The target is a putative transcriptional regulator from Caldibacillus debilis, possibly a single domain of it, and the binder is an antibody Fv.

Target sequence: MGMGSRLRALRKENGWTIEITAQKLKLGISTYAGYEEERRTPSVPVLIKLSQLFGVSTDYLLGLTKERDIKRLEYDVSLYLTKSGLHWDGVPLTEEELRPIRNVLKLIAERKSRHL

Starting design: VH: EVQLQESGPSLVKPSQTLSLTCSVTGDSITAYLWSWIRKFPGNKLEYMGYISDDGSTGYHPSLKSRISITRDTSKNQYYLQLNSVTTEDTATYYCASFIGEVWGAGTTVTVSS VL: DIVLTQSPATLSVTPGDSVSLSCRASQSIDDGLHWYQQKSHESPRLLIKYATERDSGIPSRFSGSGSGTDFTLSINSVETEDFGMYFCQQDRSNPFTFGGGTKLEIK

Computed backbone of the complex, before any changes:
């Protein structure tokens, strides 16, 4: 599924016509229709407008994620602490620094699971 | 390859309804926006209107009271109806994609008694 | 309504000449302008979309420039098959409108 199809689906979910959608974006009708039909690729500023209008991430629009509702995304710390490039307030963290933190969090989670 | 073909009468009497068909081959009409454009004697072009992927339409305001663009997705066709024609509606009528990447051959319609 | 004024009305040239055709909009249309060619007894053909983008299969001797209100179609080294009518059209705002056309003819 390309970006044009995702845009069309999002527009139809909102019950909007092409004309109304273009008006909300302050774009010409042919320009917005061109994004849906993939005659044009949105510039970065337009991509941001599309993300804001439809309430989805730019990554979703670009097809880099299948997750549409970024606001409903829970922050699972176990997913983040195993990834490379982790930092705290702009300061990079090493594996040796992260390992004991992960171990403490694992112990906390195991203890809480016992009370379910 | 997407192809368009107009069909309909070449002669219509004043006050009658002009009805034209555009047959689309090579892709589904629900994938794109489609238009009707006419060329008057003297090489003046007019964008009459379009029908979008969801069946909604946009019309030239001067035609809004008498124009109807519709479609039949099962036949892969879309249609022009222009009511209450006058001799000023004599033109060559084209179906085309929204910005004219593809055009039909055109059909000349004369409005005359 | 947005009026598109094309000039000149007629342009007489010899094959091999380079020419520029003008289209001026009565108010800003951003890049919402398209250029078409129409030869005698043929349907229109899209040359340039969104002011500057050549449509697929259009020779590189055609180029478009401009935005806002002033737009130009350039033809470098006119060929014999290029003679005919040229129209600009805007679809930024309804009603969508065409210019009056420029006739490119052999001198």
């Amino acid at each position: 599924m390309g970006m044009g199809s995702r845009l069309r689906a999002l527009r139809k979910e909102n019950g909007w016509t092409i004309e109304i959608t273009a008006q909300k974006l302050k774009l010409g009708i042919s320009t917005y229709a061109g994004y849906e039909e993939e005659r044009r690729t949105p510039s970065v500023p337009v991509l941001i407008k599309l993300s804001q209008l439809f309430g989805v991430s730019t990554d979703y629009l670009l097809g880099l994620t299948k997750e549409r509702d970024i606001k409903r995304l829970e922050y699972d710390v176990s997913l983040y602490l195993t990834k490379s490039g982790l930092h705290w307030d702009g300061v990079p963290l090493t594996e040796e620094e992260l390992r004991p933190i992960r171990n403490v969090l694992k112990l906390i989670a195991e203890r809480k699971s016992r009370h379910l | 390859e997407v192809q368009l073909q107009e069909s309909g009468p070449s002669l219509v009497k004043p006050s009658q309804t002009l009805s034209l068909t555009c047959s689309v081959t090579g892709d589904s009409i629900t994938a794109y926006l489609w238009s009707w454009i006419r060329k008057f004697p003297g090489n003046k072009l007019e964008y009459m209107g379009y029908i979008s992927d969801d069946g909604s339409t946009g019309y030239h305001p001067s035609l809004k009271s008498r124009i109807s663009i519709t479609r039949d997705t099962s036949k892969n066709q879309y249609y022009l109806q222009l009511n209450s024609v006058t001799t000023e509606d004599t033109a060559t009528y084209y179906c085309a994609s929204f910005i004219g990447e593809v055009w039909g051959a055109g059909t000349t319609v004369t409005v005359s008694s | 309504d947005i009026v598109l004024t094309q000039s000149p009305a007629t342009l007489s040239v010899t094959p091999g000449d380079s020419v520029s055709l003008s289209c001026r909009a009565s108010q800003s249309i951003d890049d919402g302008l398209h250029w078409y060619q129409q030869k005698s007894h043929e349907s229109p053909r899209l040359l340039i979309k969104y002011a500057t983008e050549r449509d697929s299969g259009i020779p590189s001797r055609f180029s478009g420039s401009g935005s806002g209100t002033d737009f130009t179609l350039s033809i470098n080294s006119v060929e014999t098959e290029d003679f005919g009518m040229y129209f600009c059209q805007q679809d930024r705002s309804n009603p969508f409108t065409f210019g009056g056309g420029t006739k490119l003819e052999i001198k």

The site spans helical residues, including Arg8, Arg11, Lys12, Ile18, Ile29, Ser30, Thr31 and Glu37, and loop residues such as Gly28, Arg39 and Arg40. Binder residues are marked HC (heavy chain) or LC (light chain) and numbered sequentially along each chain; unmarked residues are the target's. All structures and binding outcomes here are computed, not measured. Each candidate is compared with the parent, the best design so far.

Q: Estimate whether HC A31S, in CDR-H1, improves, impairs or maintains binding.

A: It likely maintains binding. HC Ala31 hydrogen-bonds to Arg8 through its backbone, whereas serine only grazes Arg8 and Glu37. That bond appears dispensable, and the parent stays.

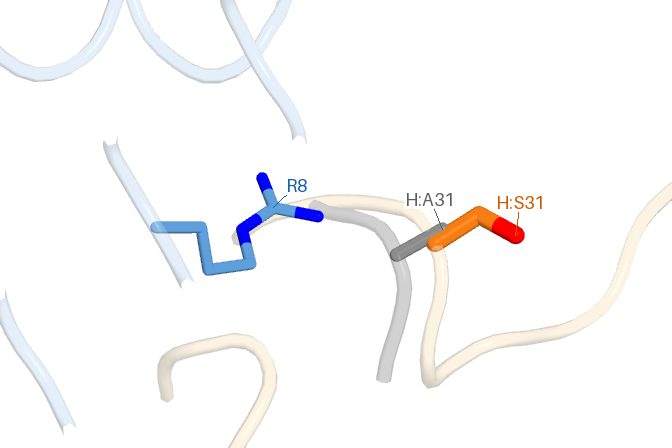
HC A31S beside Arg8, with the old side chain gray, the new one orange and target residues blue. These views use one predicted model apiece and draw its polar contacts as dashes; the discussion ignores those that don't recur across predictions.

Q: Does HC A31L bring stronger predicted binding than the parent's?

A: No, the prediction matches the parent. Leucine keeps the backbone bond to Arg8, but its larger hydrophobic side chain finds no new partner.

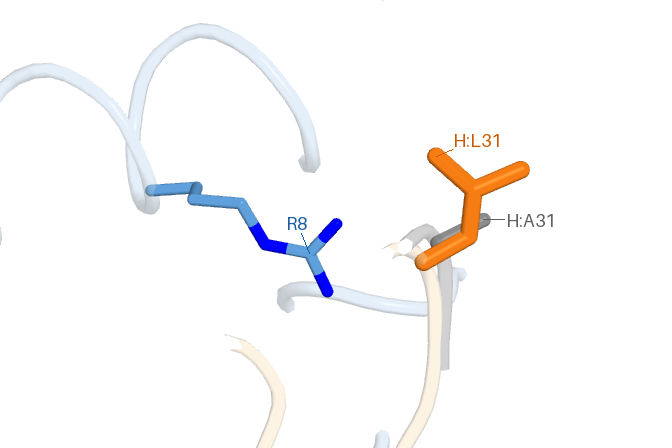
HC A31L with Arg8.

Q: Is predicted binding better after HC Y32A, in CDR-H1, or not?

A: Not better; it is about unchanged. HC Tyr32 rests against Glu37, which alanine scarcely reaches, and HC Asp53 stops packing against Arg8. The ring seems to contribute little.

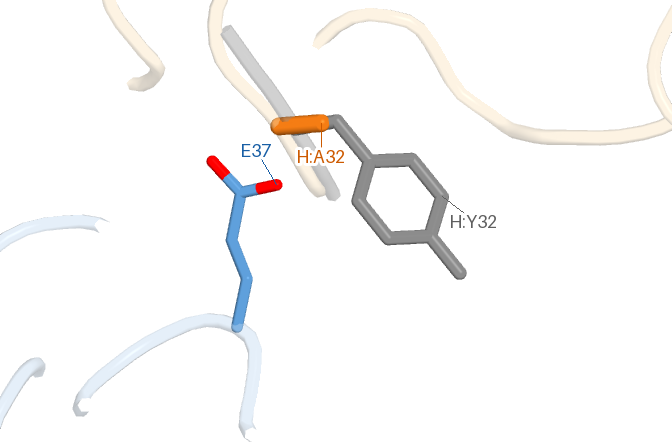
HC Y32A with Glu37.

Q: Is it correct that LC D91Y, in CDR-L3, outperforms the parent in modelled binding?

A: Incorrect; it underperforms by a wide margin. LC Asp91 nestles against Ser30 and hydrogen-bonds to it with its side chain. Tyrosine still touches Ser30, but bonds only backbone to backbone. A bulky ring probably suits this close polar contact poorly.

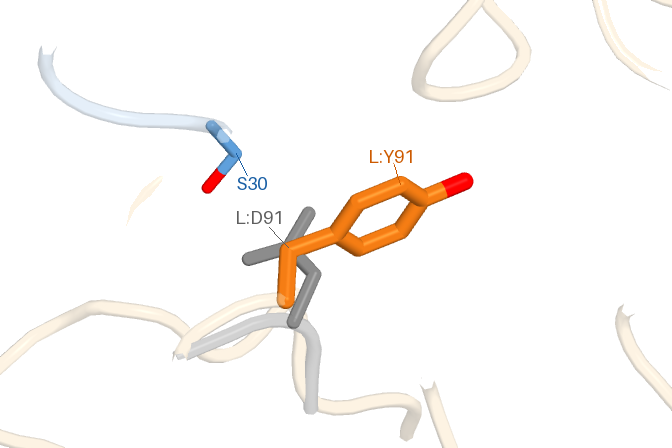
LC D91Y with Ser30.

Q: True or false: HC Y32H is predicted to bind less tightly than the parent.

A: False; predicted binding is roughly equal. Histidine keeps tyrosine's packing against Glu37 and adds a hydrogen bond to it. That bond may merely replace one the glutamate could make with water.

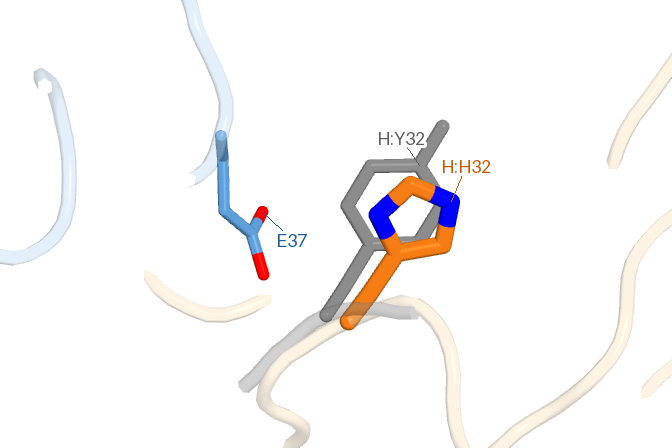
HC Y32H with Glu37.

Q: What is the expected binding outcome of HC Y50V, in CDR-H2?

A: Probably diminished binding. HC Tyr50 only brushes Glu19 and Ile29, and valine has no stable target contact. Nearby, HC Asp54 loses its salt bridge to Arg11 and HC Asp53 its packing against Arg8, suggesting that the ring helps position this acidic loop.

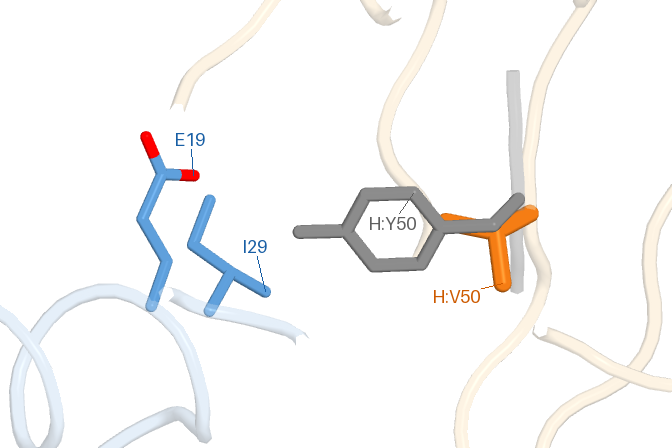
HC Y50V with Glu19 and Ile29.

Q: Estimate whether HC I99T, in CDR-H3, improves, impairs or maintains binding.

A: It likely impairs binding. HC Ile99 lies against Arg39, and threonine trades that packing for a hydrogen bond. HC Glu101 moves against Arg39, but LC Tyr50 loses its bond to Arg39 and its packing against Ser30, while HC Asp53 stops packing against Arg8. A nonpolar surface may hold Arg39 in place better.

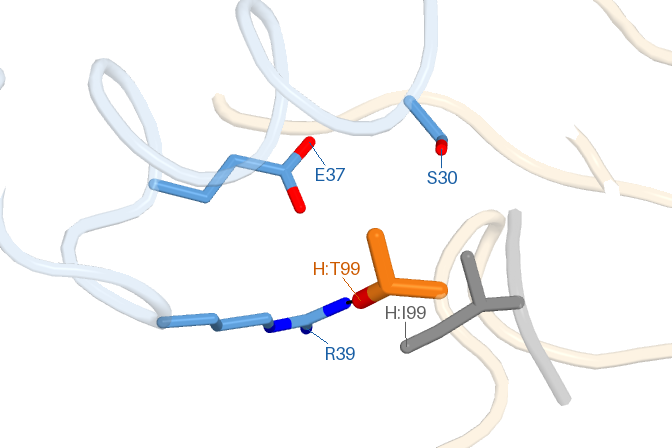
HC I99T with Ser30, Glu37 and Arg39.

Q: Does LC R92Y, in CDR-L3, bring stronger predicted binding than the parent's?

A: Yes, stronger binding is predicted, and this candidate becomes the parent. Tyrosine covers Gly28, as arginine did, and adds a backbone-to-backbone hydrogen bond with Ile29. The gain comes despite losing HC Leu33's contact with Ile18 and LC Glu53's salt bridge to Arg40. A flat ring plausibly sits well over glycine, and shedding positive charge may help at this arginine-rich site.

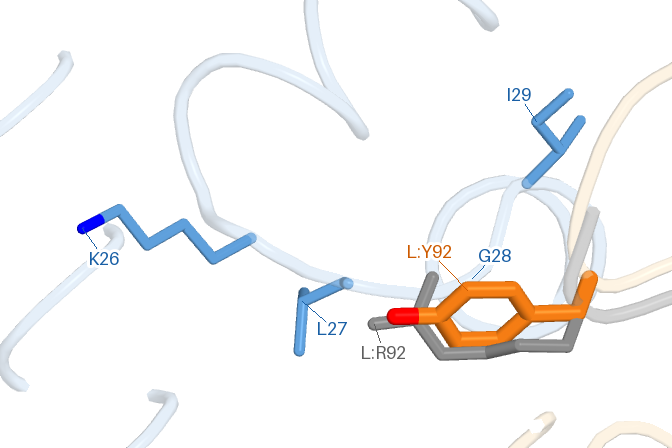
LC R92Y with Lys26, Leu27, Gly28 and Ile29.

Q: Is predicted binding better after HC S52I, in CDR-H2, or not?

A: It is much worse. Serine hardly meets Ile18, while isoleucine packs against it. However, HC Ala31 loses its bond to Arg8, HC Tyr32 its contact with Glu37, and HC Asp54 its salt bridge to Arg11. The branched side chain probably wedges the neighbouring loops away from the target.

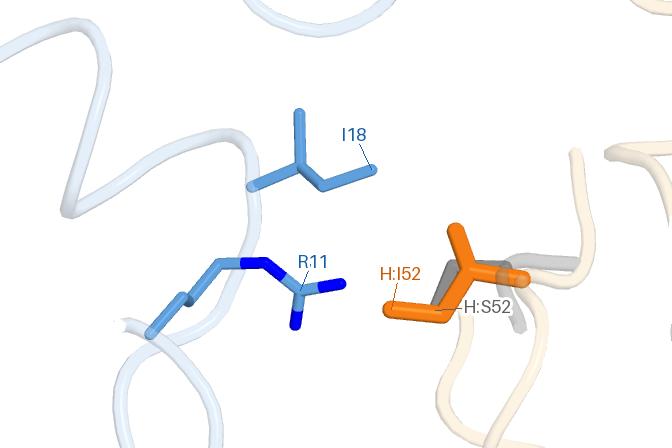
HC S52I with Arg11 and Ile18.

Q: Is it correct that HC E101D, in CDR-H3, outperforms the parent in modelled binding?

A: Incorrect; it falls far short. HC Glu101, salt-bridged to Arg39 in the starting design, only skims it in the current parent. Aspartate forms that bridge, but LC Tyr50 loses its hydrogen bond to Arg39. The shorter acid may draw the arginine out of position, though the contacts hardly explain so large a drop.

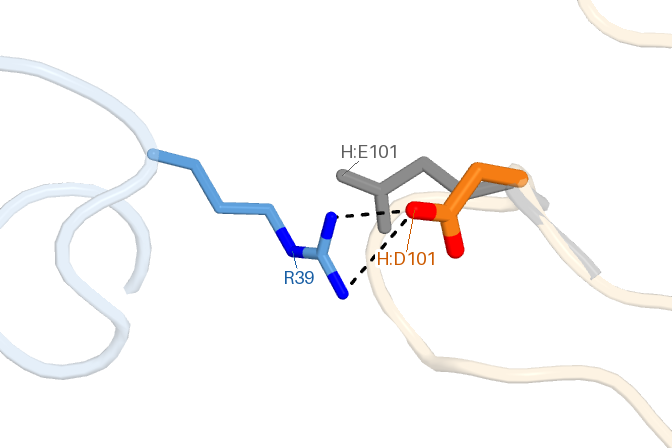
HC E101D with Arg39.

Q: True or false: LC G32D, in CDR-L1, is predicted to bind less tightly than the parent.

A: False; it is predicted to bind more tightly and becomes the parent, carrying LC R92Y with it. Glycine makes no lasting target contact. Aspartate packs against Ser30, hydrogen-bonds to Thr31 and forms a salt bridge with Arg40. A short acid seems well matched to these hydroxyls and the adjacent positive charge.

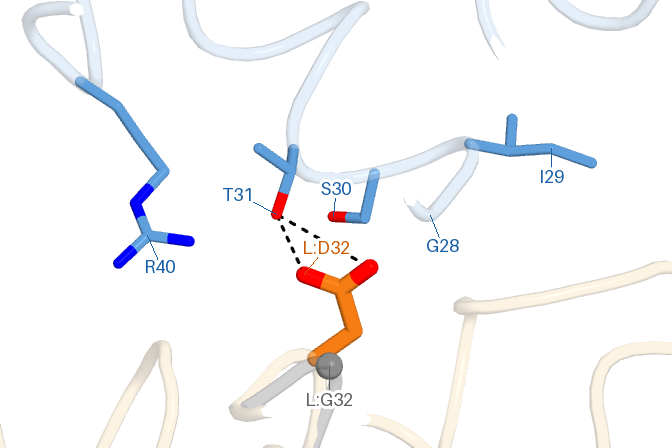
LC G32D with Gly28, Ile29, Ser30, Thr31 and Arg40.

Q: What is the expected binding outcome of HC E101L?

A: Probably diminished binding. Glutamate and leucine both lie at the fringe of Arg39, so the contacts offer no explanation. Since aspartate also fares badly, both length and charge may matter here.

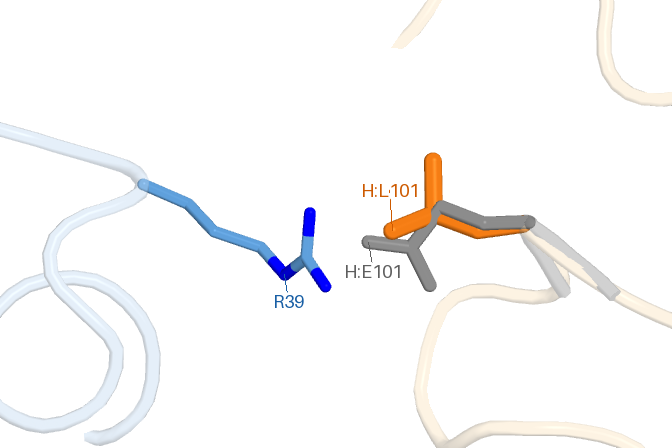
HC E101L with Arg39.

Q: Estimate whether LC S93Y, in CDR-L3, improves, impairs or maintains binding.

A: It likely maintains binding. Like serine, tyrosine only grazes Ile29. Neighbouring LC Tyr92 gains contact with Leu27, without evident benefit, and the edit is not kept.

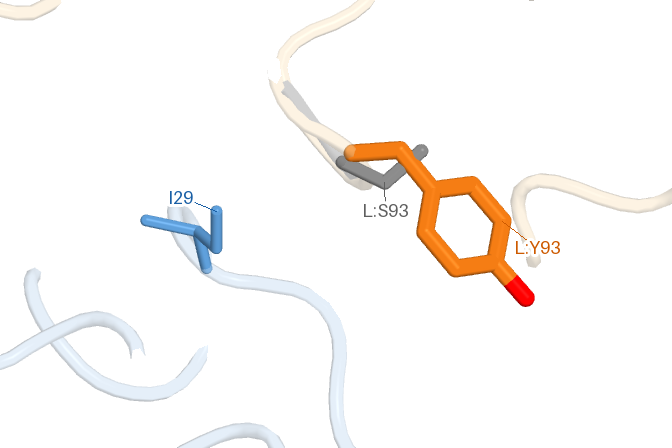
LC S93Y with Ile29.

Q: Does HC Y32R bring stronger predicted binding than the parent's?

A: No, the prediction matches the parent. Arginine leans on Glu37 as tyrosine does, forming no salt bridge. HC Leu33 gains contact with Ile18 and HC Asp54 with Lys12, while HC Ala31 loses its bond to Arg8. HC position 32 appears tolerant of both size and charge.

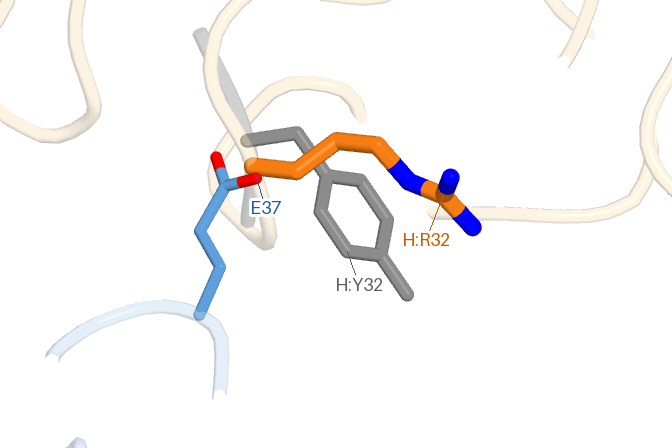
HC Y32R with Glu37.

Q: Is predicted binding better after LC D91S, or not?

A: Not better; it is about unchanged, so aspartate stays. Serine gives up packing against Ser30 but retains side-chain and backbone hydrogen bonds to it, adding a backbone bond with Ile29. LC Asp32 trades its Ser30 packing and Arg40 salt bridge for Gly28 contact and a bond to Ser30. LC Tyr50 loses a bond to Ser30, and HC Glu101 settles against Arg39. A small polar group apparently suffices, without charge.

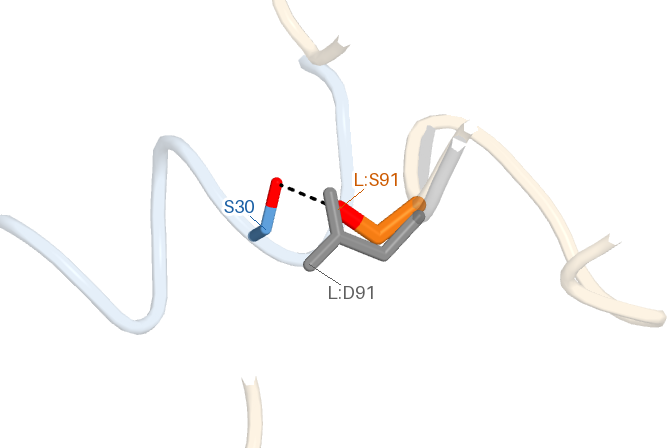
LC D91S with Ser30.

Q: Is it correct that LC D91Y, made on the current parent, outperforms it in modelled binding?

A: Incorrect; it underperforms. Tyrosine touches Ser30 and makes backbone bonds with Ile29 and Ser30, but lacks aspartate's side-chain bond. LC Tyr92 reaches Leu27. As with serine, LC Asp32 swaps its Ser30 packing and Arg40 bridge for a bond to Ser30, and LC Tyr50 loses one. Since serine tolerates those shifts, the likelier culprit is the ring's bulk or the missing side-chain bond.

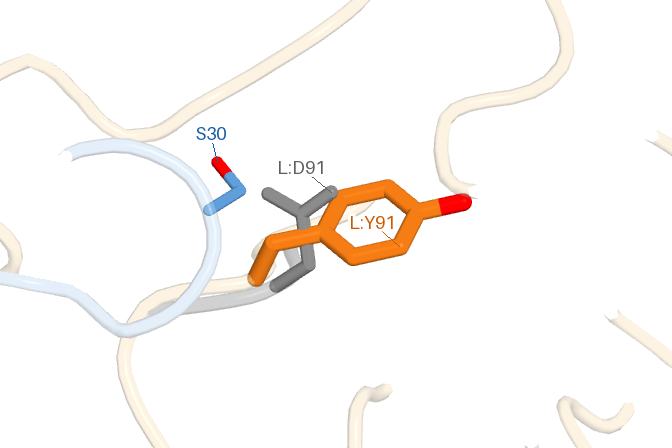
LC D91Y with Ser30.

Q: True or false: HC S56Q, in CDR-H2, is predicted to bind less tightly than the parent.

A: False; predicted binding is roughly equal, and the parent stays. The longer glutamine rests against Thr17, which serine scarcely reaches. HC Asp54 gains contact with Lys12 and HC Ala31 loses its bond to Arg8. These exchanges seem to amount to little.

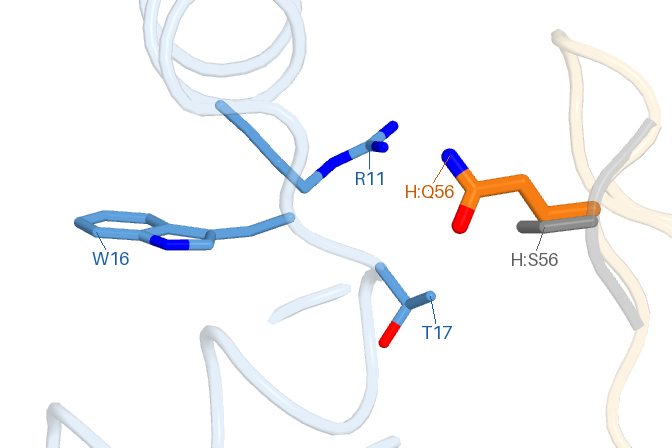
HC S56Q with Arg11, Trp16 and Thr17.

The best design combines LC R92Y and LC G32D. Its interface is confidently modelled, and its predicted binding is far better than the starting design's.

Final design: VH: EVQLQESGPSLVKPSQTLSLTCSVTGDSITAYLWSWIRKFPGNKLEYMGYISDDGSTGYHPSLKSRISITRDTSKNQYYLQLNSVTTEDTATYYCASFIGEVWGAGTTVTVSS VL: DIVLTQSPATLSVTPGDSVSLSCRASQSIDDDLHWYQQKSHESPRLLIKYATERDSGIPSRFSGSGSGTDFTLSINSVETEDFGMYFCQQDYSNPFTFGGGTKLEIK

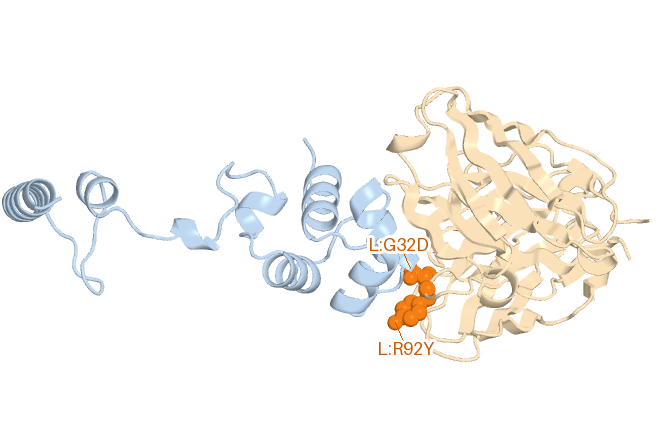
The whole final complex, with the target pale blue, the binder pale orange and side chains that differ from the start as orange spheres.

The predictions favor acids facing the target's basic patches: HC Asp53 and HC Asp54 at Arg8, Arg11 and Lys12, and LC Asp31 and LC Asp32 at Arg40. Along Gly28 to Thr31, they favor tyrosine at LC 92, a short acid at LC 32 and a small hydrogen-bonding side chain at LC 91. LC Phe96 against Ile29 and HC Phe98 against Ser30 and Ala33 add aromatic packing, though neither is varied here. Arg39 appears best held by nonpolar HC Ile99 and a hydrogen bond from LC Tyr50, with glutamate retained at HC 101.

HC 31, HC 32, HC 56 and LC 93 tolerate the edits tried but gain nothing. The predictions disfavor bulk at HC 52 or LC 91, shrinking HC Tyr50, a polar replacement for HC Ile99, and aspartate or leucine at HC 101. A new contact can come with weaker predicted binding when established ones around it are lost.